# A minibinder against a ComF family protein

A tryptophan sits in the middle of this site on a ComF family protein from Actinomycetes, among nonpolar helical side chains bordered by arginines. The starting design was a 66-residue helical minibinder. All structures and effects described here are a structural model's predictions, plausible but untested.

Target sequence: MWNASIALKSGELEQMIWRVKKGRWAWGTVFSRVILGFLYDNMEEIDGVDAIIPMPALLPAGADPRTDHARFAIEQAMEQDERGLPFVVDPPLLIKTRATDKMRNTSSAADRRAVSDQLFESLVVPDAERVRGREIMVYDDVFTSGSTLNAVARRLKAAGAAAVYGLTLARQTWR

Starting binder: PPEYITEEEFISLMQLMGGRFLEEELKRVVERIKKEKGREVSSDDFLEFVFSDEFEELYERARRRR

Modelled complex:
Amino acid sequence: MWNASIALKSGELEQMIWRVKKGRWAWGTVFSRVILGFLYDNMEEIDGVDAIIPMPALLPAGADPRTDHARFAIEQAMEQDERGLPFVVDPPLLIKTRATDKMRNTSSAADRRAVSDQLFESLVVPDAERVRGREIMVYDDVFTSGSTLNAVARRLKAAGAAAVYGLTLARQTWR
Amino acid sequence: PPEYITEEEFISLMQLMGGRFLEEELKRVVERIKKEKGREVSSDDFLEFVFSDEFEELYERARRRR
């Protein structure tokens, strides 16, 4: 399974992204260019990908929709894309139906597994025909570990996906 | 207080946007912002730069170098 963190090469970049993104949906435009730059540099690696989707989120009632940062960044990337990358946002391939504990707040492998299982239970594939036999890349701003992607991959594969790949701007370092 | 970013962070983030930016051009941008603001470069200053005409010109040159 191919997983990538765009900023993983430099821990300073990961920490900077964490510092600047809080509450600042306008950064979605900057991150969309980062996503496209990375994907354009790796076209051979993603040649088999059938869909690139944002990690689903469940926003609080009344929240600005642009604070769904993964969705907003992918929407901006779709708008700016010049190479026909297979972004899919609406209708969604995968939705989150209830709140879950945040993976970034966990402190142990057992805690991460519990949150991963909670996430898996919160996810729904509305139309299995749109995922069956397909290779799907999931973008999120931050994965804390492989546990988040594992829950998403388990849900998509249960619906018939052939493969699931992860793409992230940064990963939370373990402490 | 503003969230400041270093010159190295500024340059690294620019390079991630998929162009072959010349480092000396990016250093000149950082120094100009510092002079105009009278302080270190903030994350808001970076965001403002990315939406500027100067960015668009620099980005187009960087993309053509690929």
């Amino acid at each position: 399974m191919w997983n990538a963190s765009i900023a993983l090469k430099s821990g300073e970049l990961e920490q900077m992204i964490w510092r600047v993104k809080k509450g600042r949906w306008a950064w979605g435009t900057v991150f969309s260019r980062v996503i496209l730059g990375f994907l354009y540099d790796n076209m051979e690696e993603i040649d088999g990908v059938d869909a690139i989707i944002p990690m689903p989120a469940l926003l609080p009632a009344g929240a600005d929709p642009r604070t769904d940062h993964a969705r907003f960044a992918i929407e901006q990337a779709m708008e700016q894309d010049e190479r026909g990358l297979p972004f899919v946002v609406d209708p969604p391939l995968l939705i989150k139906t209830r709140a879950t504990d945040k993976m970034r707040n966990t402190s142990s492998a057992a805690d991460r597994r519990a949150v991963s299982d909670q996430l898996f239970e919160s996810l729904v594939v509305p139309d299995a025909e749109r995922v069956r036999g397909r290779e799907i890349m999931v973008y999120d701003d931050v994965f804390t570990s492989g546990s988040t992607l594992n829950a998403v991959a388990r849900r998509l594969k249960a619906a018939g996906a052939a493969a699931v790949y992860g793409l992230t701007l940064a990963r939370q370092t373990w402490r | 207080p503003p969230e400041y970013i270093t010159e190295e962070e500024f340059i690294s983030l620019m390079q991630l946007m998929g162009g072959r930016f010349l480092e000396e051009e990016l250093k000149r941008v950082v120094e100009r912002i510092k002079k105009e603001k009278g302080r270190e470069v903030s994350s808001d200053d970076f965001l403002e730069f990315v939406f500027s005409d100067e960015f668009e010109e620099l980005y187009e040159r960087a993309r053509r170098r690929r």

Each variant was made from the parent sequence, meaning the best design up to that point, and compared with it. Mutations always refer to the binder.

## The first helix and its neighboring loops

M17W came first, and predicted binding worsened. The methionine, in the first helix, had rested against target R33 and V34, whereas the tryptophan variant could not be placed reliably. The rigid indole may have been too large for that space.

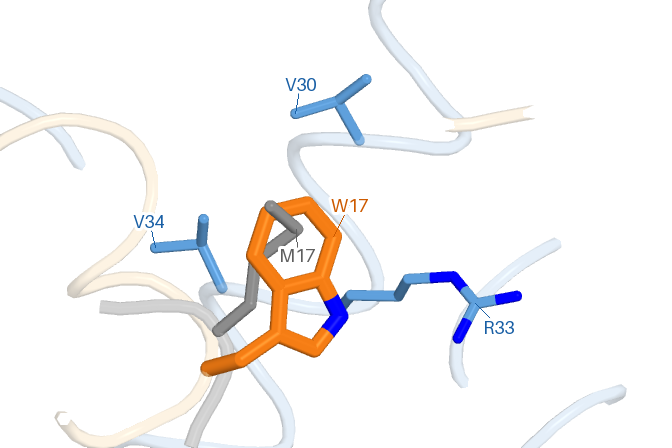
M17W, laid onto the earlier design's pose near target V30, R33 and V34, with the old side chain gray, the new one orange and target residues blue. Throughout, dashed lines are the polar contacts of just the one model drawn; only those that persist from model to model count as bonds in the text.

Per the model, E9R probably lowered affinity for the target. This first-helix glutamate had lain against target M16 and formed a salt bridge with target R19. The variant's position was uncertain, but reversing the charge presumably turned attraction into repulsion.

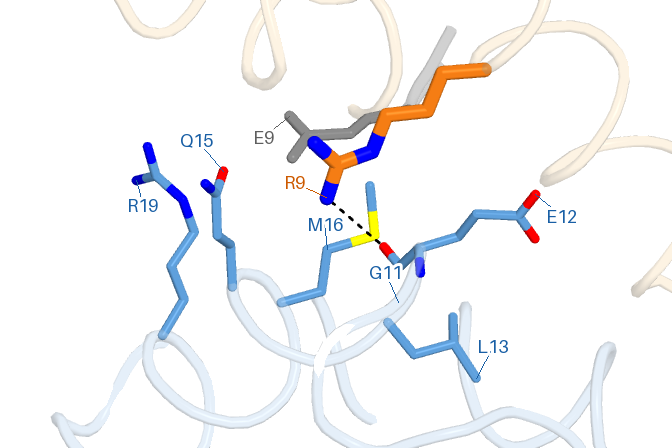
E9R with target E12, M16 and R19.

On this prediction, E3D, T6S and M17L together would make binding much weaker. In the parent, E3 in the N-terminal loop paired with target R19, nearby T6 had no lasting contact, and M17 met target R33 and V34. A shorter acid and a branched leucine might each fit less well, but no clear binding mode emerged to separate their effects.

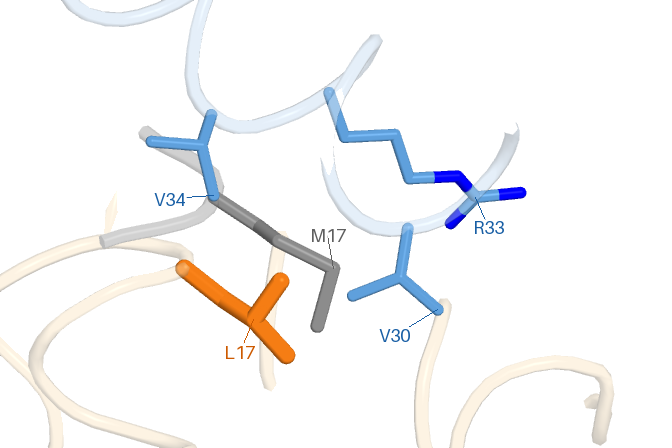
M17L with target V30, R33 and V34.

Between the parent sequence and the variant carrying I5V, L16M and G18S, the better predicted binder was the parent. Its loop residue I5 touched target M16, its helical L16 lay against target I6 and V34, and G18 just beyond the helix grazed target G37. The variant was not convincingly docked, and no single mutation could be blamed.

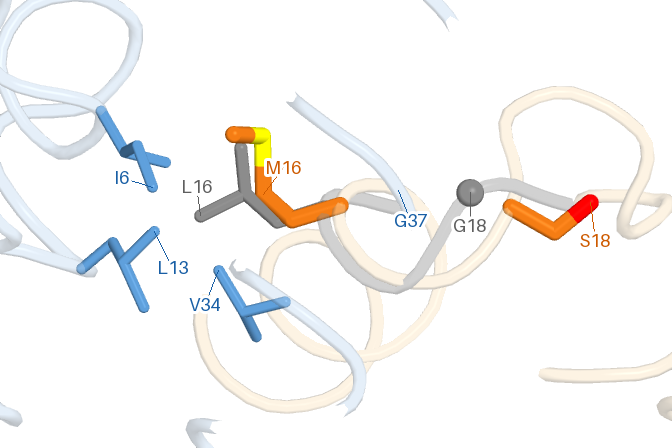
L16M and G18S with target I6, L13, V34 and G37.

For I5E, the computation gave weaker binding. The isoleucine had covered target M16, and the variant's placement was unresolved. A carboxylate is costly to strip of water and probably made a poor partner for that methionine.

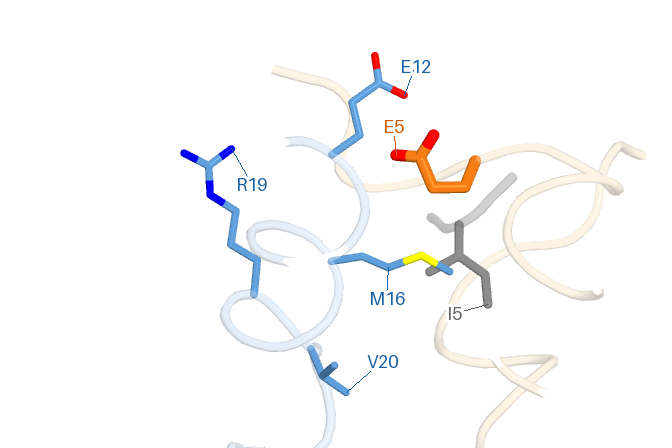
I5E with target E12, M16, R19 and V20.

When D44W was introduced into the parent sequence, predicted binding was greatly weakened. The aspartate at the start of the third helix had formed a salt bridge with target R24. The model offered no dependable arrangement for the variant, though a large aromatic plausibly suited this polar edge badly.

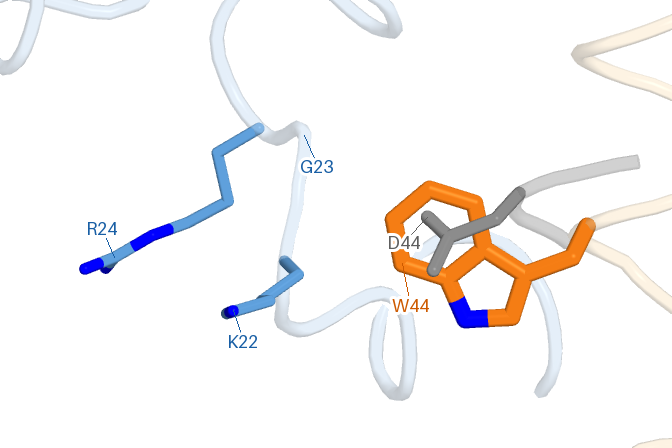
D44W with target K22, G23 and R24.

With I5M, predicted binding held about level, and the parent was retained. Methionine kept the contact with target M16, while binder S43 shifted from target V20 to W27 and binder E9 came near the like-charged target E12. Taken with I5E, this suggested that nonpolar character mattered more here than exact shape.

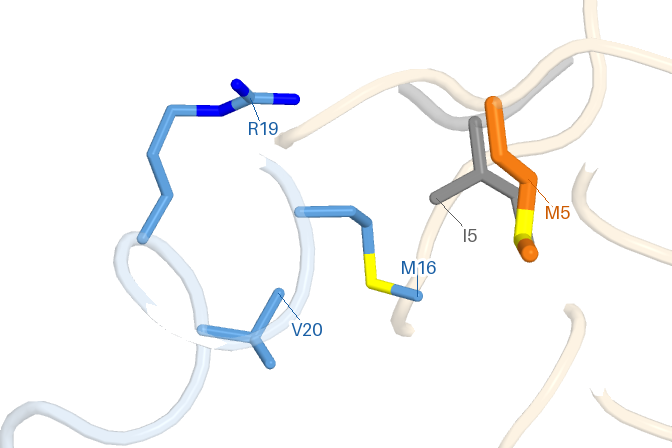
I5M with target M16, R19 and V20.

L16D probably reduced affinity, according to the model. Leucine had nestled against target I6 and V34, and the aspartate variant found no well-defined position. Putting a short, charged side chain on that hydrophobic patch was the likely cost.

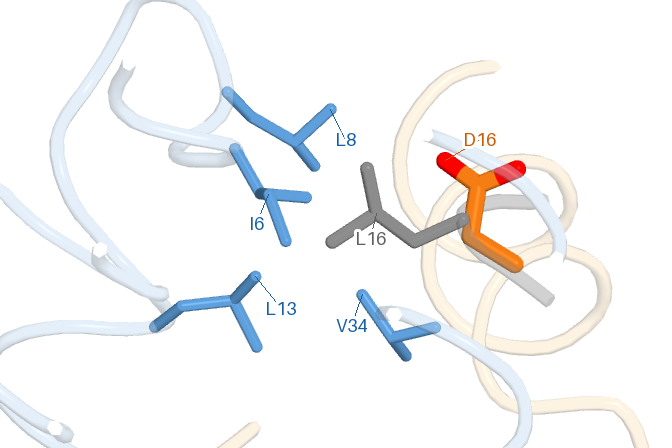
L16D with target I6, L8, L13 and V34.

## The third helix and target W27

L47P was predicted to make binding stronger, and the variant became the parent sequence. Leucine had contacted target A26 and W27, and proline kept both while also reaching V30. Target W27 gained a contact with binder I5 and a backbone hydrogen bond with binder S43, and the L13 residues of the two chains met. Proline is often tolerated in a helix's first turn, and its compact ring may have let the surfaces settle closer.

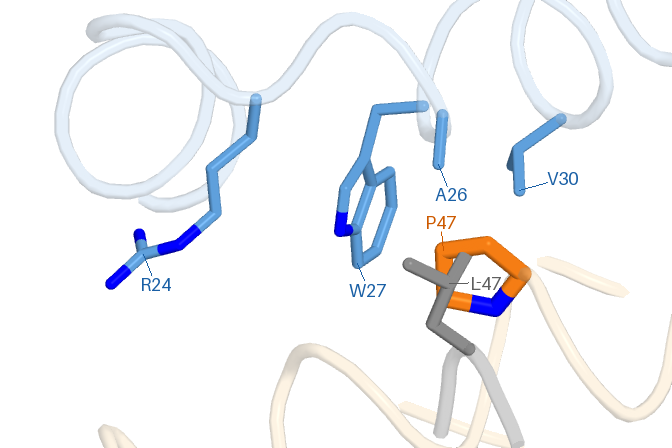
L47P with target R24, A26, W27 and V30.

Of the new parent and its V50H variant, the model preferred the parent. Valine had sat against target T29 and V30, and histidine kept these and added a hydrogen bond to target R33. However, the two L13 residues separated and binder R66 approached the like-charged target R83. The larger, more polar ring may have disturbed the overall fit.

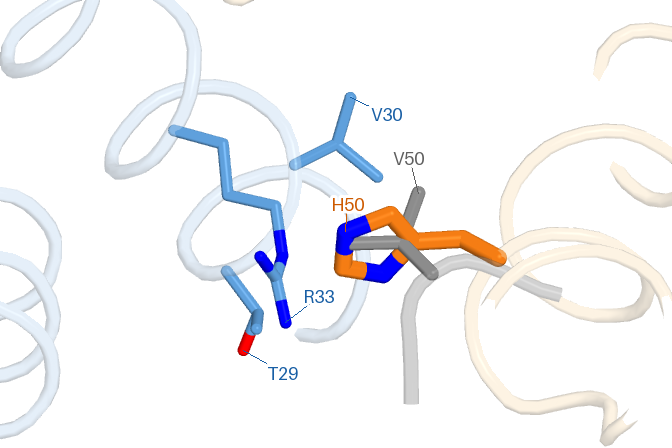
V50H with target T29, V30 and R33.

## The fourth helix and target R33

The computed result for F46L, E56D and Y59W together was weaker binding. In the third helix, leucine preserved the phenylalanine's contacts with target W27 and V30. In the fourth, the shorter aspartate lost the salt bridge to target R33, and tryptophan only brushed that arginine where tyrosine had lain against it. Binder L13 reached target V34, but binder R66 lost its pairing with target D41. A looser hold on R33 was a plausible cause, though none was isolated.

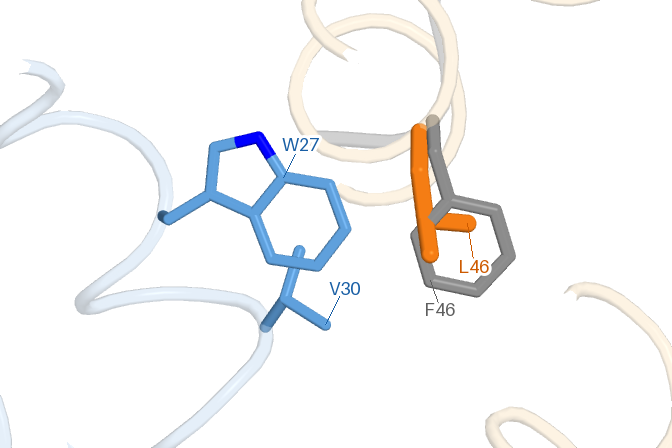
F46L with target W27 and V30.

Introducing Y59D into the parent sequence sharply weakened predicted binding. An acid might seem a natural partner for target R33, yet the variant could not be positioned with any certainty. The tyrosine probably supplied a broad surface for the arginine that a short aspartate could not replace.

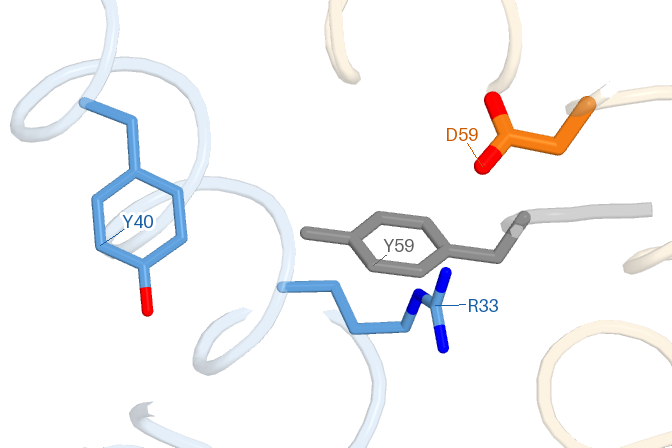
Y59D with target R33 and Y40.

For R63K, predicted binding worsened. In this parent the fourth-helix arginine lay near the like-charged target R83, whereas lysine formed a salt bridge with target E82. That looked like a favorable exchange, so the contacts did not explain the result.

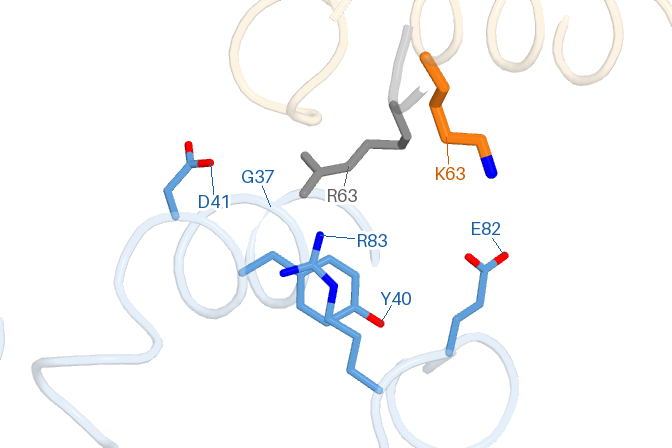
R63K with target G37, Y40, D41, E82 and R83.

## The center and rim of the interface

Per the model, L13E, M17V and F46L together probably lowered affinity a great deal. Binder L13 had touched target L13, M16 and W27, binder M17 had met R33 and V34, and binder F46 had covered W27 and V30. No trustworthy complex emerged. Burying a glutamate while shrinking two hydrophobic side chains could explain this, but their shares were unknown.

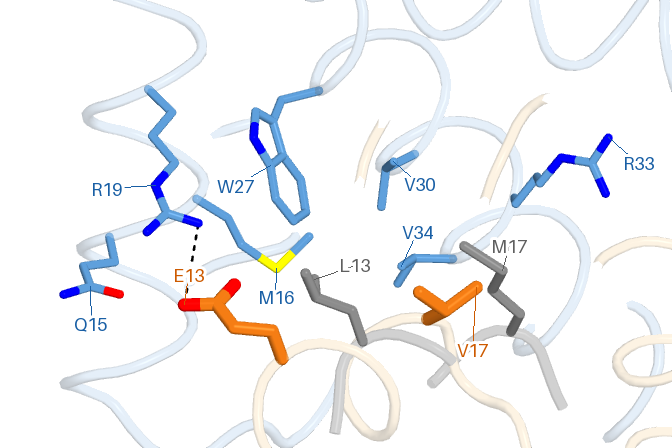
L13E and M17V with target M16, W27, V30, R33 and V34.

On the model's prediction, F51Q would strengthen binding, and it was carried forward. Both side chains leaned from the third helix onto target T29, so the contacts gave no clear reason. An amide may simply have suited that polar threonine better than a phenyl ring did.

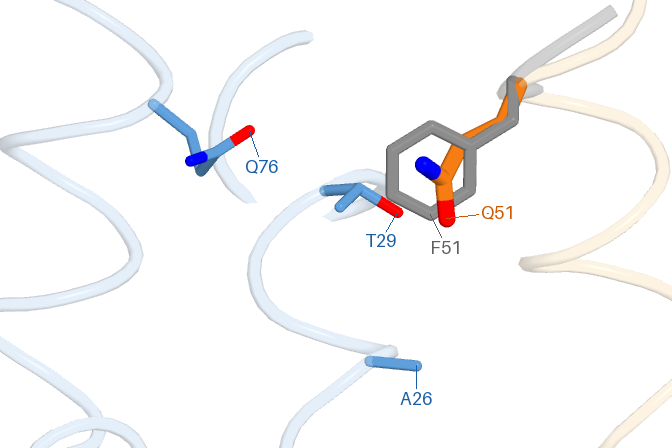
F51Q with target A26, T29 and Q76.

Between this parent and the variant with P2I, E8K and R63W, the better predicted binder was the variant, which became the parent sequence. Position 2 gave up a glancing contact with target R24. In the first helix, lysine formed a salt bridge with target E12, where glutamate had found no steady partner. Tryptophan traded the arginine's pairing with target E82, seen in this parent, for contact with target Y40.

Binder E3 also reached target R24, and binder E60 moved away from the like-charged target E82. Binder D44 lost its bridge to R24, suggesting that the earlier D44W penalty involved more than that bridge. The new charge pair and aromatic contact were both plausible gains, but neither was tested alone.

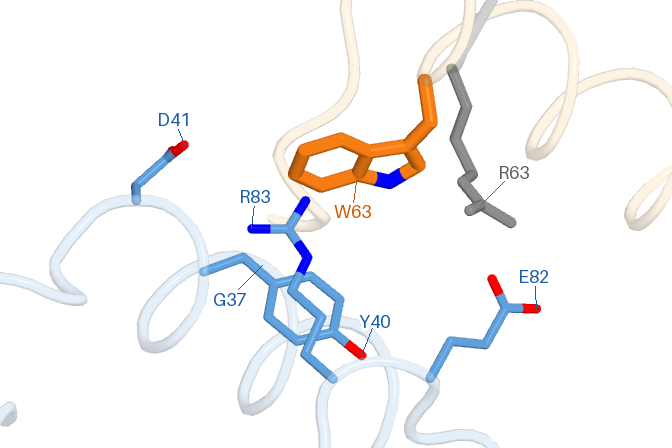
R63W with target G37, Y40, D41, E82 and R83.

For S12A, the computation gave essentially unaltered binding, and the parent was kept. Serine and alanine both only skimmed target L13 from the first helix, so the hydroxyl apparently contributed little. Binder M17 slipped away from target V34 without evident cost.

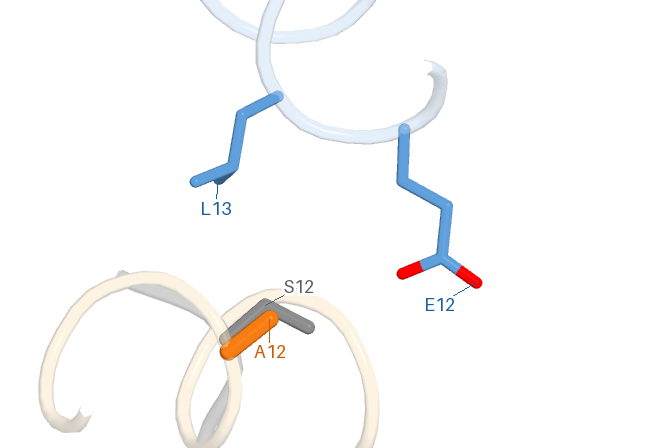
S12A with target E12 and L13.

When S43D, F46L and F55Q were introduced together, predicted binding was greatly weakened. In the loop before the third helix, serine had touched target V20, R24 and W27, hydrogen bonding to the last two. Aspartate kept the W27 interactions and formed a salt bridge with R24, but left V20. L46 still met target W27 and V30, while Q55 in the fourth helix scarcely reached target R33, which phenylalanine had covered.

Binder D44 regained its bridge to R24 and binder L13 reached target V30, but binder E3 no longer lay against target R19 or R24. The added salt bridges apparently could not offset the lost packing, though no mutation could be singled out.

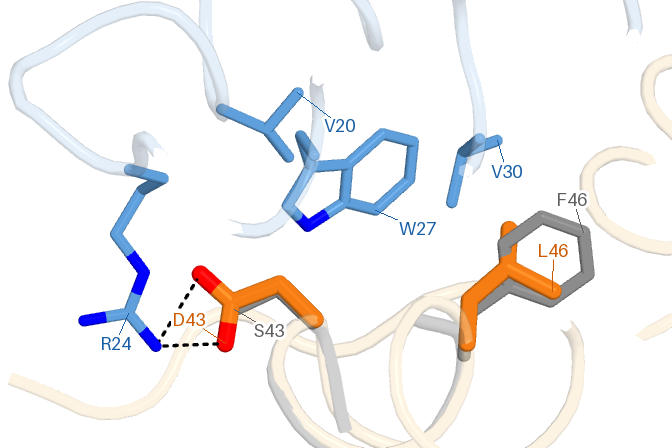
S43D and F46L with target V20, R24, W27 and V30.

## What the target wants

The best design carried P2I, E8K, L47P, F51Q and R63W, and was predicted to bind far better than the start, with a confidently modelled interface.

Final binder: PIEYITEKEFISLMQLMGGRFLEEELKRVVERIKKEKGREVSSDDFPEFVQSDEFEELYERAWRRR

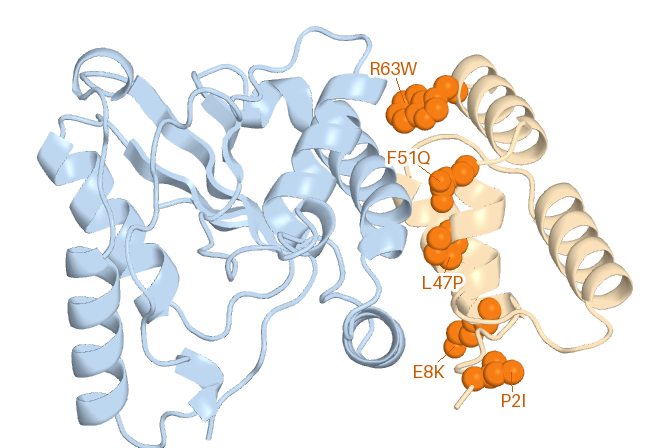
The final complex, with the target pale blue, the binder pale orange and side chains that differ from the start as orange spheres.

The predictions favored a nonpolar center over target L13, M16, W27, V30 and V34, supplied by binder L13, L16, M17, F46, P47 and V50, with isoleucine or methionine at position 5. Proline at 47 and glutamine at 51 each helped alone. Target R33 was best served by the aromatics F55 and Y59 alongside E56, and target R19 by the acids E3 and E9. Binder S43 hydrogen bonded to target R24 and W27. At the rim, binder K8 beside target E12 and binder W63 against target Y40 were favored as part of a joint change.

The predictions argued against acids at binder positions 5, 16 and 59, arginine at 9, lysine at 63, and larger rings at 17, 44 and 50. Every variant containing F46L fared worse, though it was never tried alone. An extra hydrogen bond or salt bridge did not by itself ensure better predicted binding.